Target, a bacterial GIY-YIG domain-containing protein: MTVDILRPAWVYIVECADGTLYTGWAYDPDARARRHNSGQGAKYTRSRLPVRLVYREAVPDATAARKREYALKQLSRPAKLALIANELTANET

Starting nanobody: QLQLVESGGGLVQAGGSMRLSCAASRNAGYYIVGWHRQAPGKQRELVAKIYRDYTDYADSVKGRFTISRDNTKNTVYLQMNSLKVEDTAVYYCAAREGDGSFKYWGQGTQVTVSS

This is the structural model for those sequences.
């Protein structure tokens, strides 16, 4: 019996009410953002509600998500803003 | 529902300057706002964008165009300096949410640069 280790996951960023950015990962980033806003999320976001989902990135599985989350958490605020602003713009007409 | 209205276009001589304005119907500080342009016979292209303190520009306008925002007026500006005939286009202001596509568009303002 083999469990599919390639269950797609997401690394995401939410913008908090105080303008700060919080990075996480989830299998469903929309559901995770709702959980943050219900007060059932991370300690950081509970004192900074509401939050808004402003970035998400699909990755192959949870292992990839944890690695990518760590990498994104090391970014400066200007680098995170650049990442958010550059998402999907190449596909727009 | 966010509404965007461009203004400030018109006729200008090459080498001149012009400032475009994009007035938002409400606070657009949470949006990525972009200035796009479409010249005759060409595809629409993004020339500048702003999100919070982040700005970025197409290579063709770097050093000549500056995007900025005045949140007290819900307005995003495009300052265009050292204008060239090839900058002639209809300029559109557009906005998107952080993880979405550009959804809200103005009707455009014509910029014509004469030699």
């Amino acid at each position: 019996m083999t469990v599919d280790i390639l269950r797609p996951a997401w690394v995401y960023i939410v913008e908090c009410a105080d303008g700060t950015l919080y990075t996480g990962w989830a299998y469903d980033p929309d559901a995770r953002a709702r959980r943050h806003n219900s007060g059932q999320g991370a300690k950081y976001t509970r004192s900074r509600l509401p939050v808004r989902l402003v970035y998400r990135e699909a990755v192959p599985d949870a292992t990839a998500a944890r690695k990518r989350e760590y990498a994104l958490k090391q970014l400066s605020r200007p680098a995170k803003l650049a990442l958010i602003a550059n998402e999907l713009t190449a596909n727009e007409t | 529902q966010l509404q965007l209205v461009e203004s400030g276009g018109g006729l200008v001589q090459a080498g001149g300057s012009m400032r475009l304005s994009c007035a938002a119907s409400r606070n657009a500080g949470y949006y990525i706002v972009g200035w796009h342009r479409q010249a005759p016979g060409k595809q629409r292209e993004l020339v500048a964008k702003i999100y919070r303190d982040y700005t970025d520009y197409a290579d063709s306008v770097k050093g000549r165009f500056t995007i900025s925002r005045d949140n007290t007026k819900n307005t995003v500006y495009l300052q265009m300096n050292s204008l060239k005939v090839e900058d002639t286009a209809v300029y559109y202001c557009a906005a998107r949410e952080g993880d979405g596509s550009f959804k809200y568009w103005g009707q455009g303002t014509q910029v014509t640069v004469s030699s």

The site combined a helical stretch of the target, beginning at R77, with neighbouring strands carrying E15 and R52 to R56. Target L81, A82, I84 and A85 formed a hydrophobic patch bordered by polar and charged residues. The binder's CDR2 covered this patch, CDR1 touched target R52 and A85, and CDR3 reached target R56 and the far end of the helical stretch. Numbering is sequential along each chain, with no antibody scheme. Nothing was measured in a lab: every structure and outcome here was computed.

Each trial was built on and compared with the baseline, meaning the best design up to that point.

## Trial 1: D53W

Taken on its own, D53W appeared to strongly disfavor predicted binding. Binder D53, in CDR2, had only grazed target L81, and with tryptophan there the binder could not be placed reliably. So slight a contact does not explain the drop, though a bulky ring may have fitted poorly at the edge of the patch. The baseline kept D53.

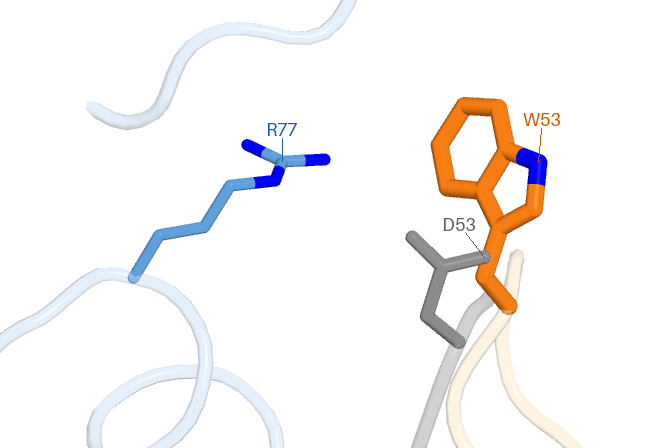
D53W near target R77, with the old side chain in gray, the new one in orange and target residues in blue. In every panel, a dashed line is a polar contact in that particular model; some don't hold up in repeat predictions, and the text doesn't count them.

## Trial 2: Y30R

Y30R left the nanobody about as good a binder in the prediction. Binder Y30, in CDR1, had rested against target R52. Arginine kept that packing and added a backbone hydrogen bond to the same residue, but it also brought two positive charges together. The gain and the repulsion may have cancelled, and the baseline was unchanged.

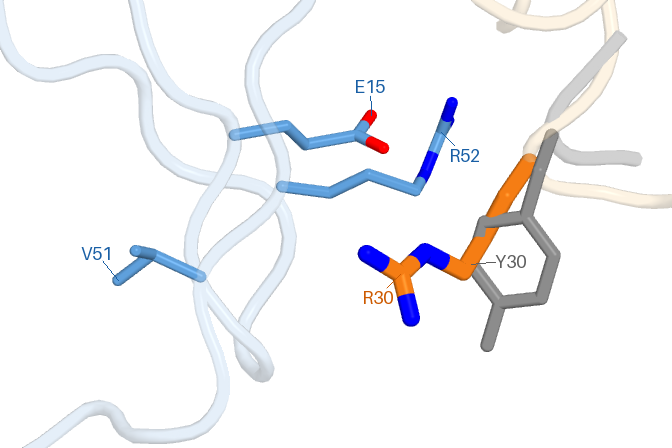
Y30R with target E15, V51 and R52.

## Trial 3: Y54F

With Y54F, predicted binding suffered. Binder Y54, in CDR2, had lain across target L81, A82 and A85 while hydrogen bonding to N86. Phenylalanine keeps the ring and lacks only the hydroxyl, yet the variant had no dependable binding mode. This suggested that the bond to target N86 helped fix the ring on the helix. The replacement was dropped.

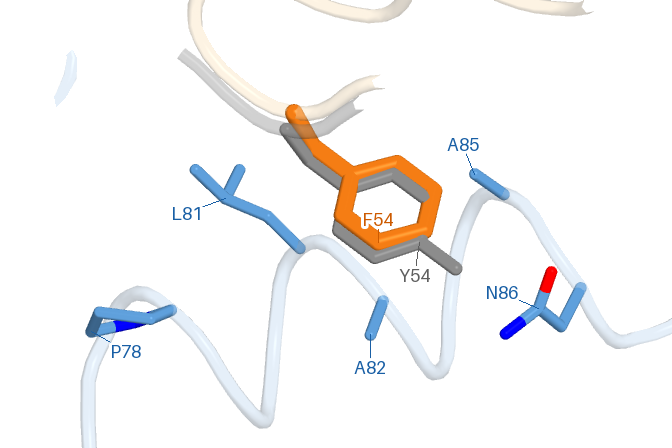
Y54F with target P78, L81, A82, A85 and N86.

## Trial 4: R96Y

The R96Y variant looked like a far worse binder than the baseline when modelled. Binder R96, in CDR3, had hydrogen bonded to the backbone of target I84 and A85, and no convincing complex emerged with tyrosine. Arginine can offer several donors to carbonyls near the end of a helix, which a rigid ring with one hydroxyl probably could not match. R96 stayed.

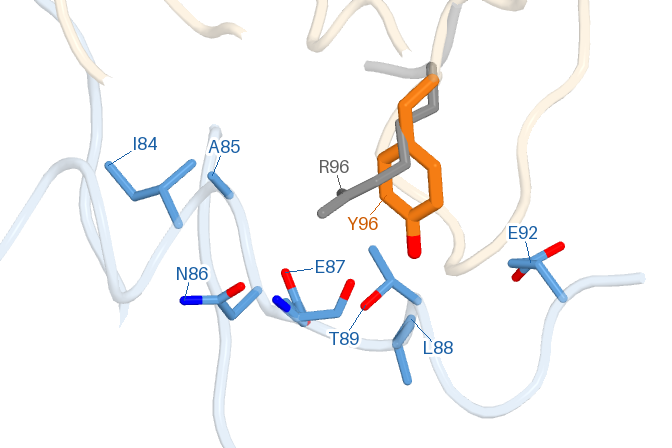
R96Y laid onto the baseline pose, with target I84, A85, N86 and E87 among the residues drawn.

## Trial 5: Y54T

Y54T was expected to weaken binding greatly. The binder lost the ring that had covered target L81, A82 and A85, and its position became uncertain. Threonine has a hydroxyl, but its short, branched side chain presumably could neither span the patch nor reach target N86. The baseline stood.

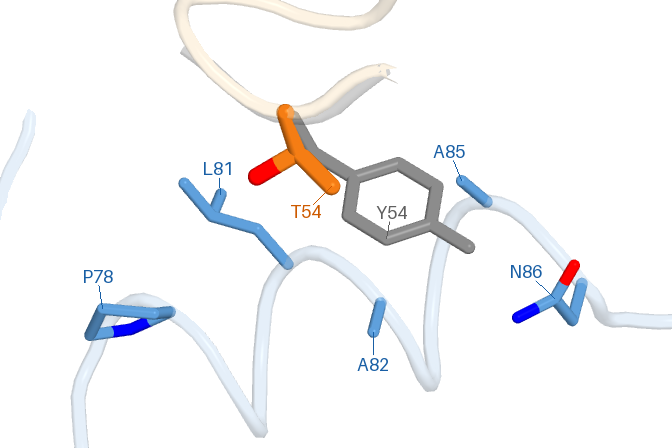
Y54T laid onto the baseline pose, beside target L81, A82, A85 and N86.

## Trial 6: Y54M

Y54M rendered the binder far less potent in predicted binding and was set aside. Methionine is long and hydrophobic, but it offered neither a flat face for the target helix nor a hydroxyl for target N86, and no reliable pose resulted. Phenylalanine had cost the least of the three replacements here, suggesting that ring and hydroxyl both contributed.

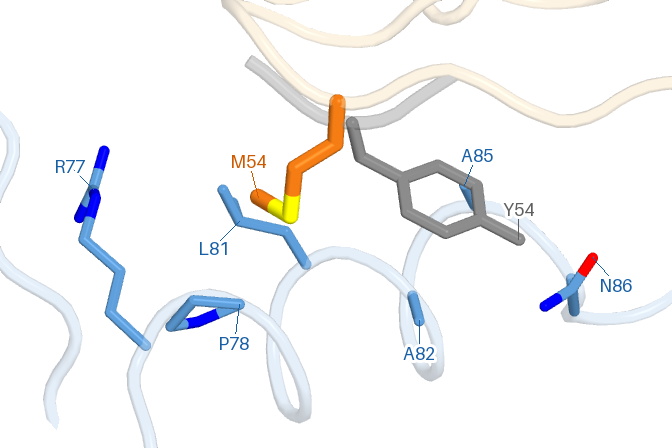
Y54M laid onto the baseline pose, beside target R77, P78, L81, A82, A85 and N86.

## Trial 7: Y51G and S101E

Taken together, Y51G and S101E appeared to strongly disfavor modelled binding. Binder Y51, in CDR2, had hydrogen bonded to target E15 and packed against L81, I84 and A85, whereas binder S101, in CDR3, had only brushed target E92. The variant had no clear placement. Removing a central ring was the likelier cause, although the pairing left that unproven. Neither replacement was kept.

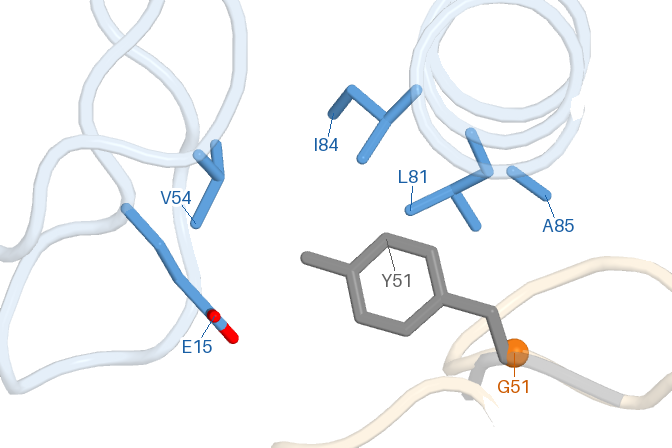
Y51G laid onto the baseline pose, with target E15, V54, L81, I84 and A85.

## Trial 8: G98N and S101E

G98N with S101E left the nanobody a weaker predicted binder. Both CDR3 positions had made only light contact, G98 with target V54, I84 and E87, and S101 with target E92. Afterwards the pose was uncertain. Asparagine may have crowded the loop, or glutamate may have been repelled by target E92, but the two effects could not be separated. Both replacements were discarded.

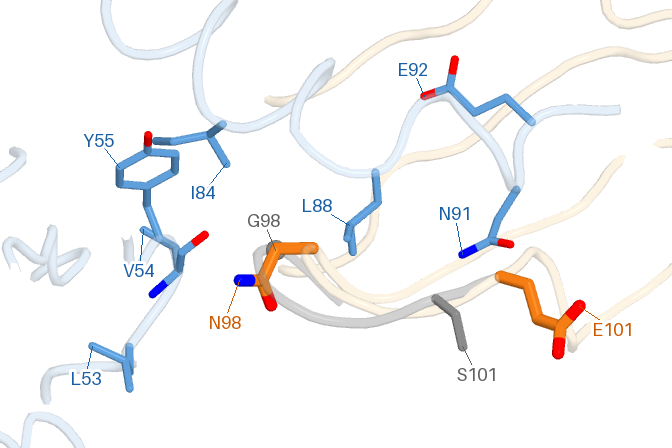
G98N and S101E with target residues including V54, I84 and E92.

## Trial 9: R52S

In the case of R52S, computed binding suffered badly. Binder R52, in CDR2, had formed a salt bridge with target E15 and leaned on L81, despite lying near the positive target R77. Serine is too short to do either job and carries no charge, and the variant could not be positioned with confidence. Those contacts apparently outweighed any repulsion, and the arginine remained.

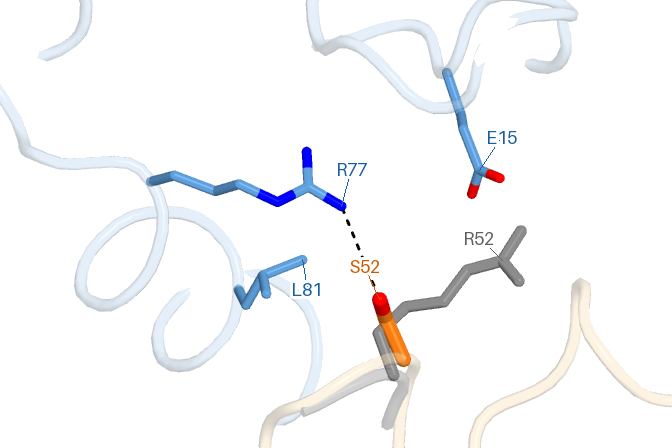
Binder R52S with target E15, R77 and L81.

## Trial 10: Y30R, D53E and G98P

The variant carrying Y30R, D53E and G98P looked like a better binder than the baseline in the prediction. Where binder D53 had hardly reached target L81, the longer E53 packed against it and formed a salt bridge with target R77. Binder P98 turned the glancing contacts of glycine into packing against target R52, V54 and I84, and may also have stiffened CDR3. Binder R30 met target R52 as it had in trial 2.

Elsewhere, binder R52 no longer sat close to target R77, and binder R96 lost its bond to the backbone of target I84. Since Y30R alone had been neutral, the gain probably involved D53E, G98P or both. All three entered the new baseline.

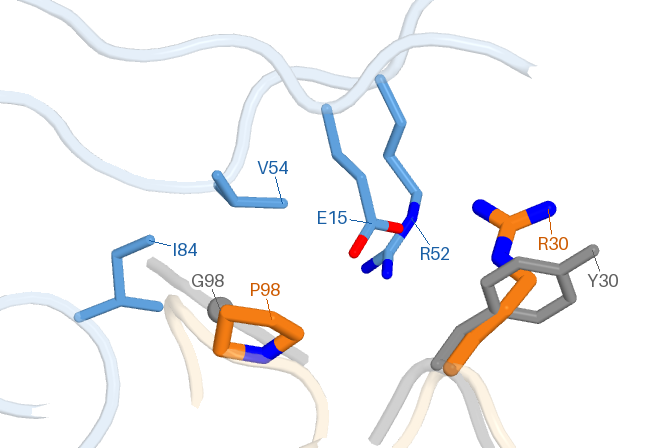
G98P and Y30R with target E15, R52, V54 and I84.

## Trial 11: R52L

R52L in the binder was expected to weaken binding. Leucine preserved the packing against target L81 but gave up the salt bridge to E15. The pose shifted: binder L46 and K49 came against target L88, while binder K49 and Y54 both lost their hydrogen bonds to target N86. Together with R52S, this suggested that the salt bridge held CDR2 in register. The baseline kept its arginine.

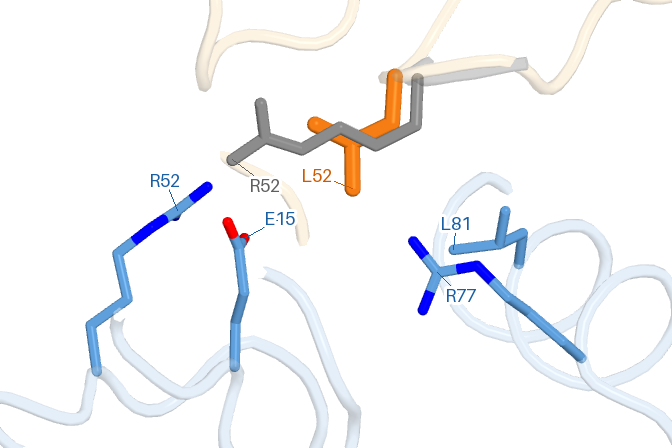
Binder R52L with target E15, R52, R77 and L81.

## Trial 12: Y51L

Y51L rendered the binder less potent at binding the target, as modelled. Leucine still contacted target L81, I84 and A85, but the tyrosine's hydrogen bond to target E15 was gone. The cost may have come from that bond or from exchanging a broad ring for a smaller, branched side chain. Y51 was retained.

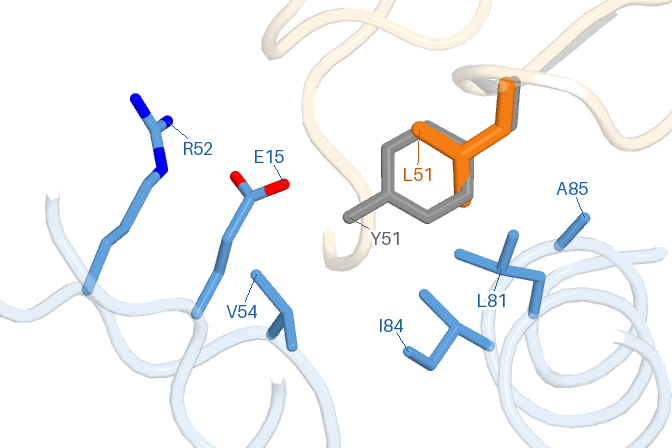
Y51L with target residues including E15, L81, I84 and A85.

## Trial 13: F102E

On its own, F102E appeared to favor predicted binding. Binder F102, in CDR3, had touched target E92 in the starting design but had no steady contact in the current baseline, and glutamate made none either. The gains lay elsewhere: binder E53 packed against target R77, and binder K103 hydrogen bonded to the backbone of target N91. Direct contacts therefore did not explain the result, which may have reflected a change in how the loop sat. F102E was carried forward.

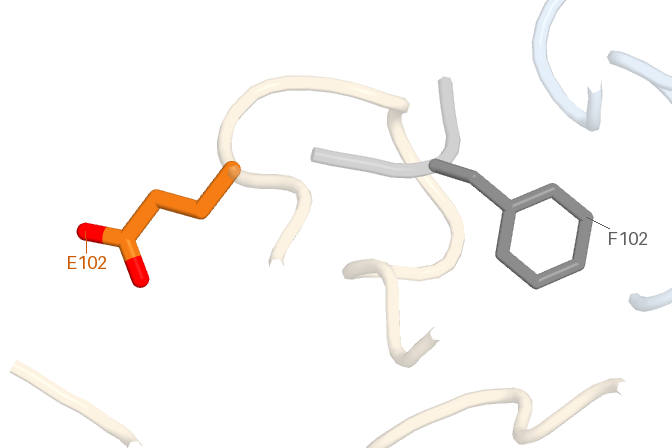
F102E with the old binder laid onto the new pose and no target residue near enough to draw.

## Trial 14: G100R and K103T

G100R and K103T left the nanobody a stronger predicted binder. In CDR3, G100 had skimmed target L88 and N91, whereas R100 lay near target R56, a like charge. Binder T103 lost the lysine's bond to target N91 and had no steady partner. Binder K49 and R96 also lost salt bridges to target E92, and R96 its packing there.

Against these losses, binder D99 gained packing with target L53, V54 and R56. Closer seating of CDR3 on that strand was a plausible reason for the improvement, though neither replacement could be credited alone. Both joined the baseline.

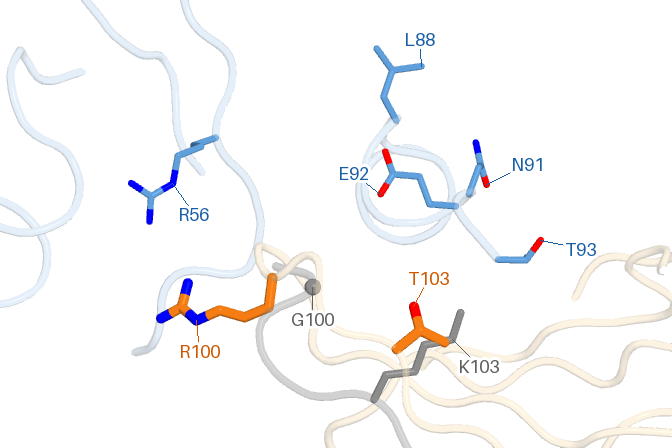
K103T and G100R with target R56, L88, N91, E92 and T93.

## Trial 15: K49Y, R96W and P98Q

With K49Y, R96W and P98Q, predicted binding suffered heavily. Binder K49, in CDR2, had hydrogen bonded to target N86 and the backbone of A85. Binder P98 had sat against target V54 and I84, and binder R96 had by then only light contact with target I84, A85, E87, T89 and A90. No trustworthy pose remained. Lost hydrogen bonds, added aromatic bulk and a polar group on a hydrophobic spot could each have contributed. None was kept.

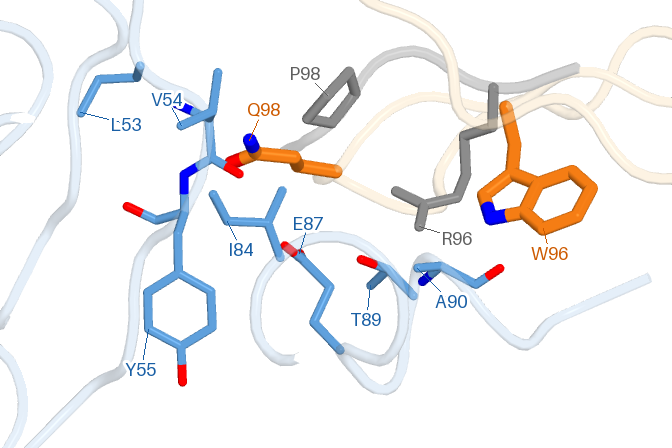
R96W and P98Q laid onto the baseline pose, with target residues including V54, I84, E87, T89 and A90.

## Trial 16: R96F and D99Y

The modelled variant with R96F and D99Y looked like a far worse binder than the baseline. Binder D99 had run along target L53 to R56 and formed a salt bridge with R56, despite the nearby negative charge of target E87. The variant adopted a different pose. Binder F96 left the helical stretch for target L6 and P8, while binder Y99 contacted target W10, R56 and A58 and hydrogen bonded to the A58 backbone. These new contacts apparently did not make up for the original arrangement, and the baseline stood.

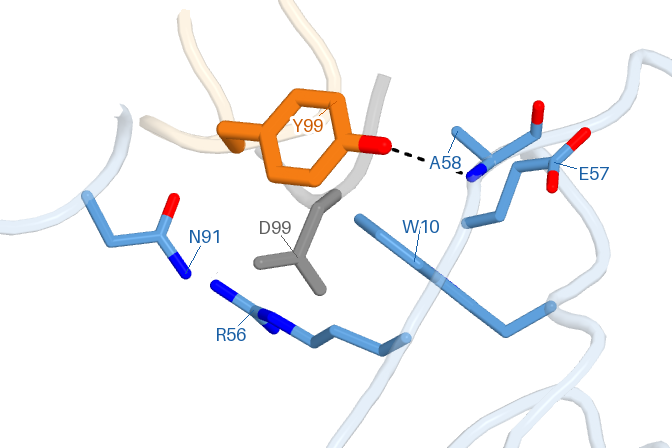
D99Y with the old binder laid onto the new pose, beside target W10, R56, E57, A58 and N91.

## Trial 17: Y51R and R96N

Y51R with R96N was expected to weaken binding severely. Binder Y51 had covered target L81, I84 and A85, binder R96 had been only loosely engaged, and the variant had no well-defined placement. Putting a charge on the hydrophobic patch was a likely cause, but a contribution from R96N could not be excluded. Neither was adopted.

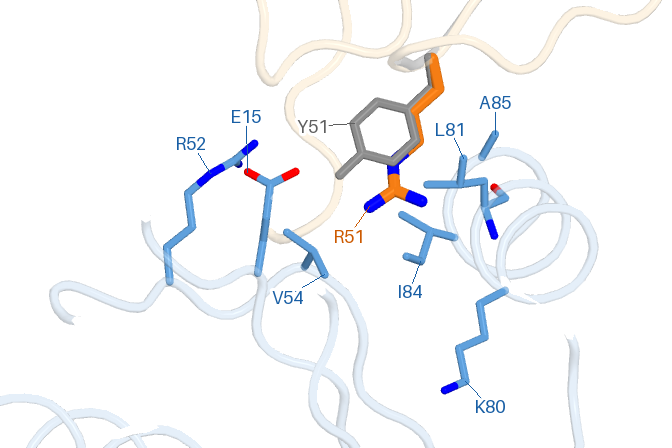
Y51R laid onto the baseline pose, with target residues including E15, L81, I84 and A85.

## The final design and the target's preferences

The best design came from trial 14. It carried Y30R, D53E, G98P, G100R, F102E and K103T, and it ranked far above the start in predicted binding, with a confidently modelled interface.

Final nanobody: QLQLVESGGGLVQAGGSMRLSCAASRNAGRYIVGWHRQAPGKQRELVAKIYREYTDYADSVKGRFTISRDNTKNTVYLQMNSLKVEDTAVYYCAAREPDRSETYWGQGTQVTVSS

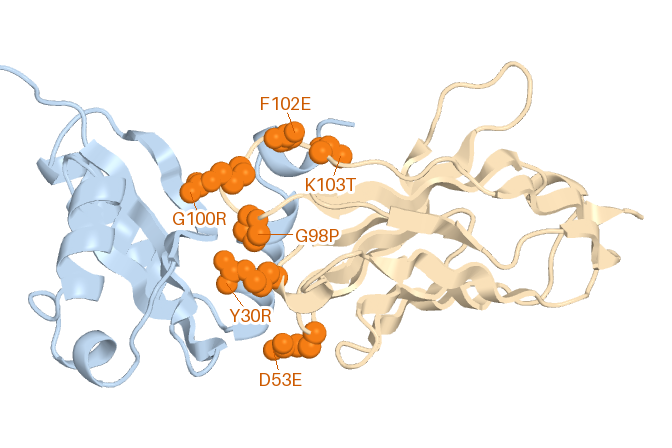
The whole final complex, with the target in pale blue, the binder in pale orange and side chains that differ from the start as orange spheres.

The predictions favored tyrosines at binder positions 51 and 54 covering the target's hydrophobic helix face, with binder Y54 and K49 hydrogen bonding to target N86. Around that core they favored complementary charges: binder R52 to target E15, binder E53 to target R77, and binder D99 to target R56. A compact proline at binder position 98 fitted target V54 and I84. Support for binder K49, E53, P98 and D99 came only from contacts and combined replacements. Binder position 30 accepted tyrosine or arginine, while E102 and the R100 and T103 pair seemed to help indirectly.

The predictions argued against shrinking either central tyrosine, removing the Y54 hydroxyl, replacing binder R52 with a neutral residue or placing tryptophan at binder position 53. Every variant lacking binder R96 also fared far worse, although only R96Y tested that position alone, so arginine remained the safest choice there despite its faint final contacts.